Edits to a minibinder against a putative pterin-4-alpha-carbinolamine dehydratase

The target is a putative pterin-4-alpha-carbinolamine dehydratase from Actinomycetes.

Target sequence: MSILEQEEIQRRLAALPEWSTDGESLIREYSAADFPAAIALVDRVAVVAEEVGHHPDIDVRWRTVTFRLSTHSAGGITEADVEMAGRVEGVIGAA

Starting binder: SVKERAEEALKEAKKAGFDEAYMLESDEGFYPVFLKKLSDEEEAKKTKENAPLPKYSKKIAIQRMKDKNGNYYYNVFIAGFKDD

Predicted structure:
């Protein structure tokens, strides 16, 4: 799986307007209604991540969850990261 | 059609002063219209808020990117048009 170039990342993130990049990862920050809702979101994402076999880094600070996606074995952002970002966004939209 | 609606938005963007606006095609049938590329986040926010495109105001978003030299830049764009 090859590393995506900046132009391709631009194209792919246009479909995921709540997502950004720091050049190394795709990043999504979401503030839930409260802490239990934040944890429930993490649990739902965990199920999907396990099914796909691709897992985000997850940071929870009170009710704010930050998802970070990169492909460590490739040393960058790949198609797998974009596909998983779409799955995460779908879980967020269902919450 | 979705593409025709995006093409109309592009024409309106150019009339509104976004002379370098362009449309991208995606494999998912998504046609974002990019309005302006800026190096400063606050300028990007002002561009979004002040864009004279009232039909599309709820679709205008800001995308933060990082170039190969490590510099952030911000694309202001109309988030894509999808089939209803």
């Amino acid at each position: 799986m090859s590393i995506l170039e900046q132009e391709e990342i631009q194209r792919r993130l246009a479909a995921l307007p709540e997502w950004s990049t720091d050049g190394e990862s795709l990043i999504r920050e979401y503030s839930a209604a409260d802490f239990p809702a934040a944890i429930a979101l993490v649990d739902r994402v965990a199920v999907v991540a396990e099914e796909v076999g691709h897992h985000p880094d997850i940071d929870v600070r009170w009710r704010t969850v930050t998802f970070r996606l990169s492909t460590h074995s490739a040393g960058g952002i790949t198609e797998a990261d974009v596909e998983m970002a779409g799955r995460v966004e779908g879980v967020i939209g269902a919450a | 059609s979705v593409k025709e609606r995006a093409e109309e938005a592009l024409k309106e963007a150019k009339k509104a002063g976004f002379d370098e606006a362009y449309m991208l095609e995606s494999d998912e049938g998504f046609y974002p219209v990019f309005l302006k590329k800026l190096s400063d986040e606050e300028e990007a926010k002002k561009t979004k808020e002040n864009a004279p495109l009232p039909k599309y105001s709820k679709k205008i978003a800001i995308q933060r990117m990082k170039d190969k030299n490590g510099n952030y830049y911000y694309n202001v764009f109309i988030a894509g048009f999808k089939d209803d």

Every structure and change in binding described here is a computed prediction, unconfirmed by measurement.

Candidate 1. Relative to the starting binder, our first parent, p.Phe30Trp + p.Pro32Met + p.Tyr73Gln is predicted to bind far worse. The parent's loop residues Phe30 and Pro32 rest on Ala15 and Ala14 of the target helix, while Tyr73 grazes target Gln6. Larger side chains may crowd that shallow surface, but the candidate cannot be placed reliably.

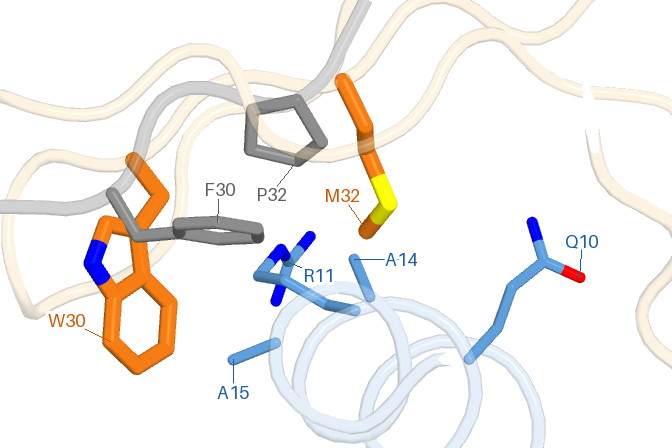
Edits p.Pro32Met and p.Phe30Trp near target Gln10, Arg11, Ala14 and Ala15, with old side chains gray, new ones orange and target residues blue. These views use one predicted model apiece and draw its polar contacts as dashes; the text follows the consensus of the predictions, so the two can differ.

Candidate 2. With p.Ile62Val + p.Arg64Lys + p.Phe77Asn on the binder, predicted binding is down. These strand positions originally brush target Pro17 (Ile62), skim the loop around target Thr21 (Arg64) and cover target Ala14 (Phe77). A polar amide may suit alanine's methyl group poorly, though no dependable model shows the new contacts.

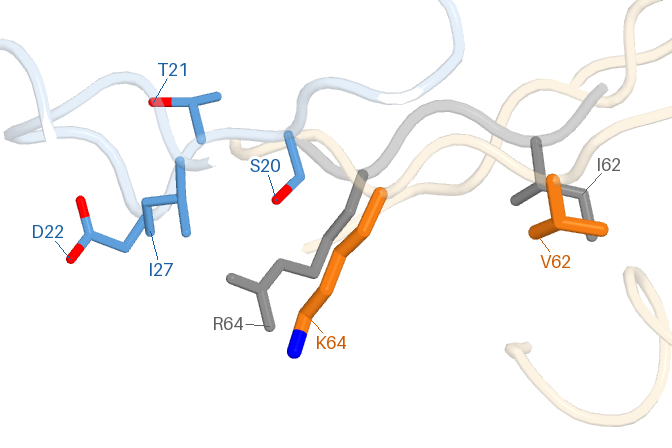
Edits p.Arg64Lys and p.Ile62Val near target Ser20, Thr21, Asp22 and Ile27.

Candidate 3. Given p.Ile62Met + p.Phe77Ala, affinity is expected to increase. Position 62 moves from target Pro17 toward Ser20, and position 77 leaves target Ala14 to graze Pro17. The binder shifts, giving up contacts from Tyr22 and Phe30, while its Gln63 gains hydrogen bonds to the backbone of target Leu13 and Leu16. Removing the ring may let the strand settle there, although neither edit is tested alone. This becomes the parent.

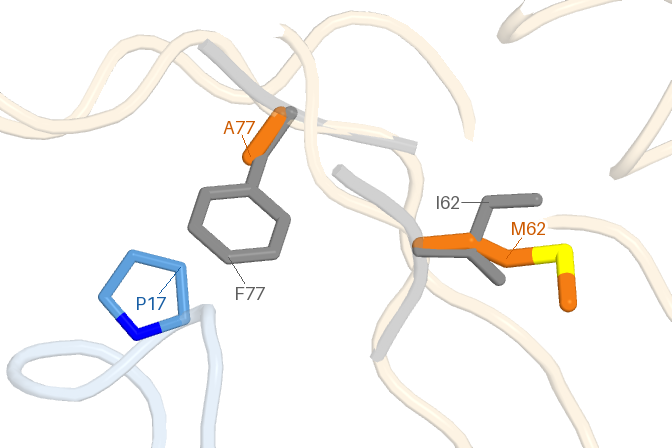
Edits p.Phe77Ala and p.Ile62Met near target Pro17, with the old binder laid onto the new pose.

Candidate 4. Against the new parent, p.Leu24Asp + p.Phe30Leu + p.Lys66Arg is predicted to bind far worse. Leu24 lay against target Ala14, which Asp24 only skims, and Leu30 loses the phenylalanine's light contacts. Arg66 keeps the hydrogen bond to target Asp22's backbone but fits that residue less closely. A carboxylate facing nonpolar surface is one plausible cost.

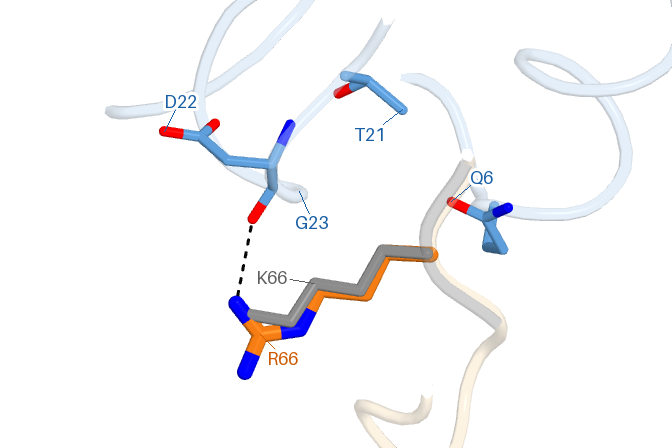
Edit p.Lys66Arg near target Gln6, Thr21, Asp22 and Gly23.

Candidate 5. For p.Pro32Glu + p.Lys58Arg + p.Met62Phe, computed binding is sharply down. In the parent, Pro32 sits against target Pro17, Met62 brushes target Ser20 and Lys58 has no lasting contact. Glutamate would replace a nonpolar contact with negative charge near target Glu18, but the candidate's placement is too uncertain to confirm that explanation.

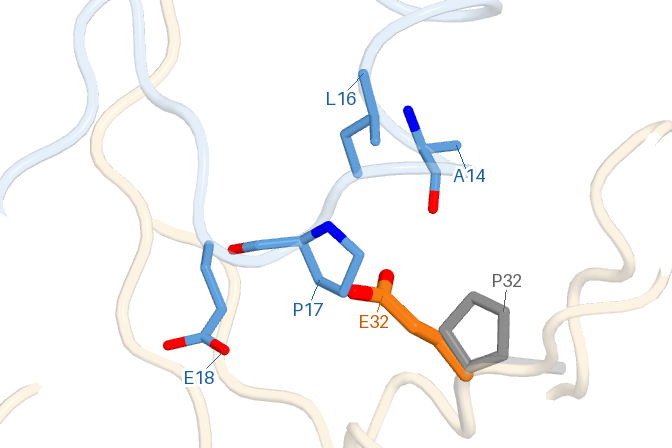
Edit p.Pro32Glu near target Ala14, Leu16, Pro17 and Glu18, laid onto the parent's pose.

Candidate 6. With p.Gln63Tyr, affinity is expected to fall steeply. The glutamine hydrogen-bonds to the backbone of target Leu13, Leu16 and Trp19, where the helix runs into a loop. Tyrosine leans on Leu13 and Ser20 without those bonds, and the binder shifts. This single edit suggests that the site needs an amide to satisfy exposed backbone groups, a job the ring cannot do.

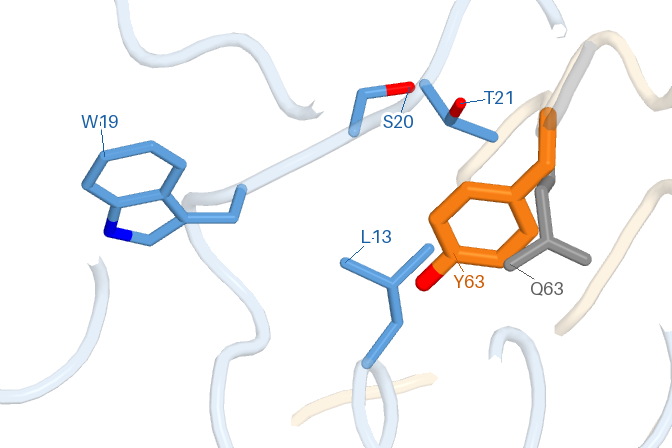
Edit p.Gln63Tyr near target Leu13, Trp19, Ser20 and Thr21, with the old binder laid onto the new pose.

Candidate 7. Relative to the parent, p.Lys59Ile + p.Tyr73Pro is predicted to bind far worse. The edits remove the side chains behind Lys59's salt bridge with target Glu18 and Tyr73's hydrogen bond to target Gln10. Proline may also disrupt the binder's third strand. No trustworthy pose emerges to distinguish these possibilities.

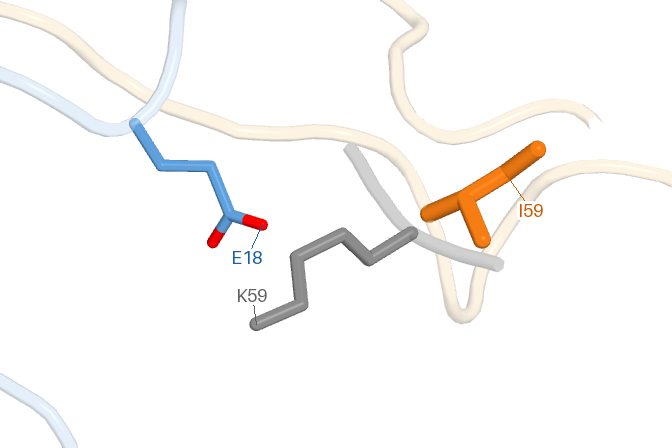
Edit p.Lys59Ile near target Glu18, laid onto the parent's pose.

Candidate 8. With p.Met62Ile + p.Tyr73Lys on the binder, modelled binding is down. Position 62 stays peripheral, brushing target Ser20 and now Pro17. Lys73 replaces neither the tyrosine's hydrogen bond nor its close fit against target Gln10. That looks the likelier cost, though the edits are not separated.

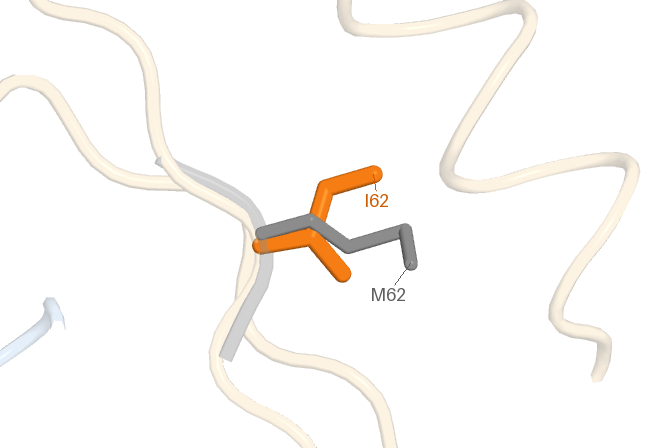
Edit p.Met62Ile, with no target residue close enough to draw.

Candidate 9. Given p.Lys66His + p.Lys68His + p.Tyr72His, affinity is expected to decrease. His66 loses the lysine's hydrogen bond to target Asp22's backbone, although its own backbone bonds to target Gln10. His68 moves from grazing target Gln6 to meeting Glu7, and His72 loses the tyrosine's contact with Asp22. The shorter, mostly neutral histidines may hold this acidic loop less well.

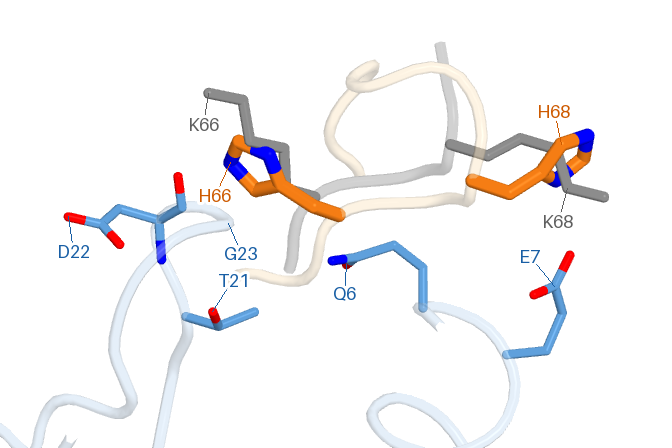
Edits p.Lys66His and p.Lys68His near target Gln6, Glu7, Thr21, Asp22 and Gly23.

Candidate 10. Compared with the parent, p.Lys82Ser is predicted to bind better. Neither residue at this position near the binder's C-terminus holds a lasting target contact. Elsewhere, binder Glu28, Pro32 and Ala77 settle against target Gly86, Ala15 and Pro17, respectively, while Phe34 leaves target Ala14. The contacts do not explain how the edit helps. It is carried forward.

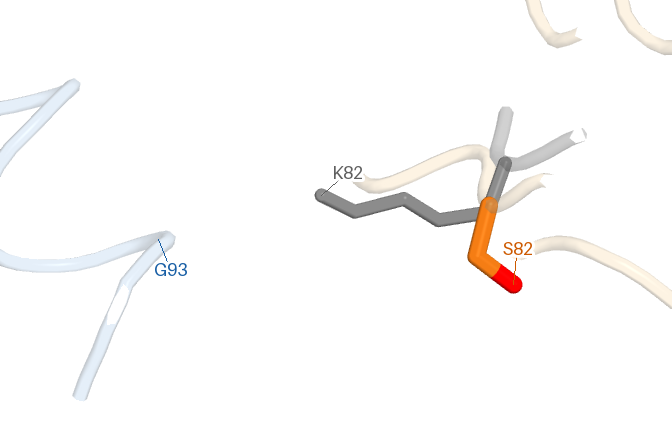
Edit p.Lys82Ser near target Gly93.

Candidate 11. For p.Phe30Pro + p.Gln63Asn, predicted binding is up. Position 30 trades contact with target Leu16 and Glu89 for a backbone hydrogen bond to target Arg11. Asn63 keeps the glutamine's backbone partners and adds target Ala14. The binder shifts, bringing Tyr22 back to target Gln10 and Leu24 onto target Glu7 and Gln10. The shorter amide may fit the helix end better, and proline may steady the binder's loop. Both pass into the parent, with credit unresolved.

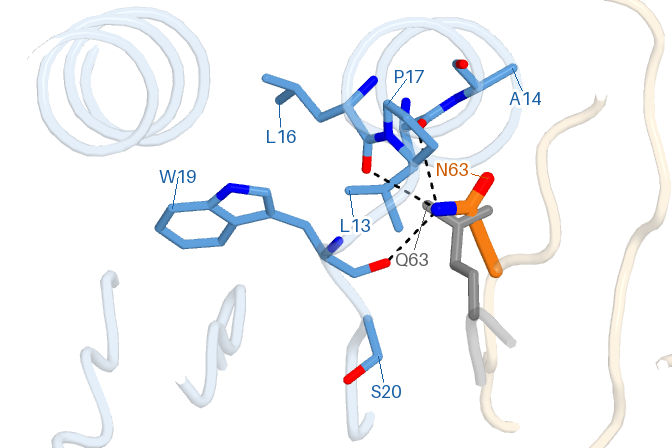
Edit p.Gln63Asn near target Leu13, Ala14, Leu16, Pro17, Trp19 and Ser20.

Candidate 12. With p.Pro32Val + p.Arg64Tyr + p.Met65Tyr, affinity is expected to drop sharply. Position 32 moves from target Arg11 and Ala14 to Pro17. Tyr64 keeps the backbone pairing with target Thr21 and adds Ser20, but Tyr65 loses methionine's contacts with target Gln6 and Ile9. The binder shifts and Tyr22 releases target Gln10. Rigid rings may fit poorly between the target's helix and loop.

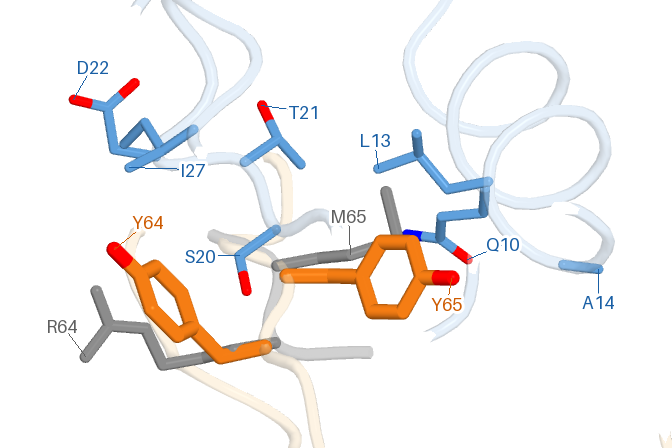
Edits p.Met65Tyr and p.Arg64Tyr near target Gln10, Leu13, Ala14, Ser20, Thr21, Asp22 and Ile27.

Candidate 13. Relative to the parent, p.Phe34Val is predicted to bind far worse. From the binder's first strand, the phenylalanine spans target Gln10, Arg11 and Ala14, whereas valine scarcely reaches Gln10. Binder Tyr73 and Asn75 gain hydrogen bonds to Gln10 as Tyr22 loses its own. These apparently cannot replace the ring's broad coverage of the helix.

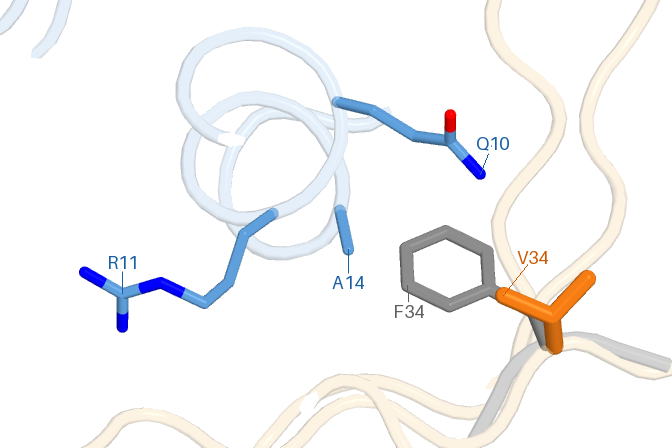
Edit p.Phe34Val near target Gln10, Arg11 and Ala14.

Candidate 14. With p.Leu24Thr + p.Tyr72Thr on the binder, computed binding is down. Leu24 lies along target Glu7, Gln10 and Arg11, but threonine retains only Glu7. Thr72 loses the tyrosine's contact with target Asp22. Both replacements seem too short, and either could account for the loss.

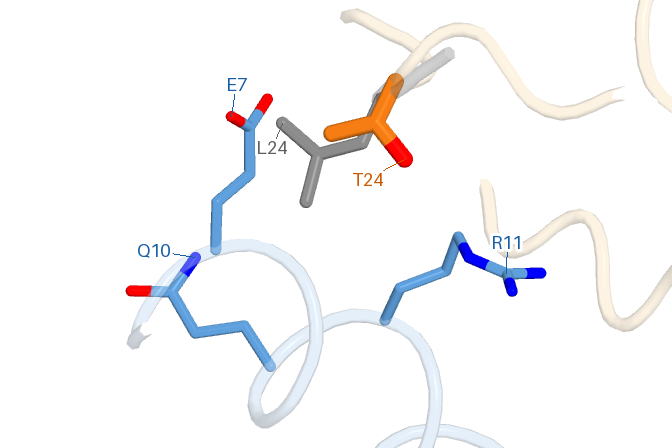
Edit p.Leu24Thr near target Glu7, Gln10 and Arg11.

Candidate 15. Given p.Leu24Phe, affinity is expected to stay about the same. The ring covers target Glu7, Gln10 and Arg11 just as leucine does. Either hydrophobic side chain seems able to rest on the carbon stems of these polar residues. The parent keeps Leu24.

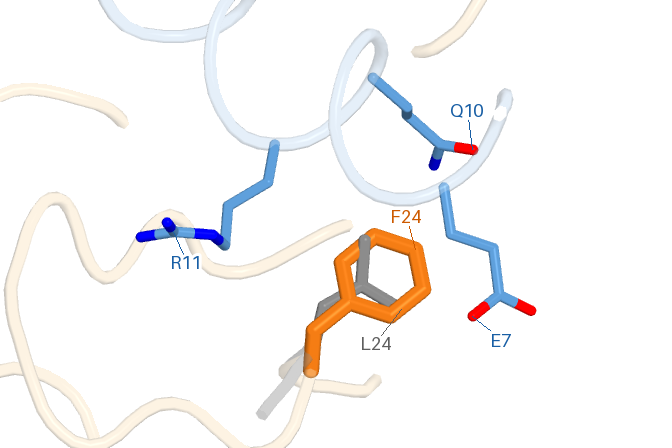
Edit p.Leu24Phe near target Glu7, Gln10 and Arg11.

Candidate 16. Against the parent, p.Ala16Leu + p.Gly29Glu + p.Ala79Gly is predicted to bind better. Position 16, in the binder's helix, remains out of contact, and Gly79 grazes target Ala15 as well as Ala14. Glu29 keeps glycine's backbone hydrogen bond to target Arg11. Binder Glu28 now bonds to Arg11 through its backbone too, and Pro30 closes against target Arg11 and Arg12, while Phe34 leaves Arg11. Negative charge may suit these arginines, but no salt bridge appears and no edit is isolated. All are kept.

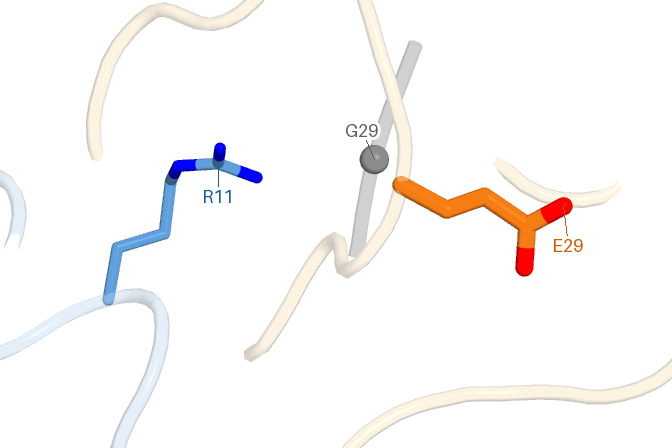
Edit p.Gly29Glu near target Arg11.

Candidate 16 is the best design overall, with a confidently modelled interface and far better predicted binding than the start. It carries p.Ala16Leu + p.Gly29Glu + p.Phe30Pro + p.Ile62Met + p.Gln63Asn + p.Phe77Ala + p.Ala79Gly + p.Lys82Ser.

Final binder: SVKERAEEALKEAKKLGFDEAYMLESDEEPYPVFLKKLSDEEEAKKTKENAPLPKYSKKIAMNRMKDKNGNYYYNVAIGGFSDD

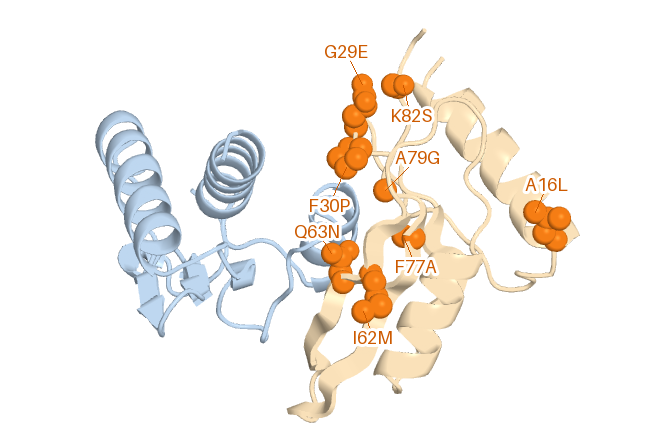
The whole final complex, with the target pale blue, the binder pale orange and side chains that differ from the start as orange spheres.

For this target, the predictions favor an amide at binder position 63, bonded to the target backbone between Leu13 and Trp19, and a broad ring at 34 covering target Gln10 and Ala14. These have the clearest support, since tyrosine at 63 and valine at 34 each cause a large predicted loss alone. Position 24 accepts leucine or phenylalanine along target Glu7, Gln10 and Arg11.

Less certainly, because the evidence comes from combined edits, they favor binder prolines at 30 and 32, with the backbone of 28 to 30 bonding to target Arg11, and alanine at 77. Along the target loop from Thr21 to Asp22, they favor backbone pairing at binder 64, flexible methionine at 65, lysine at 66 and tyrosine at 72. The changes to treat warily are short polar residues at 24, added rings at 64 and 65, and replacements for Pro32, Tyr72 or Tyr73.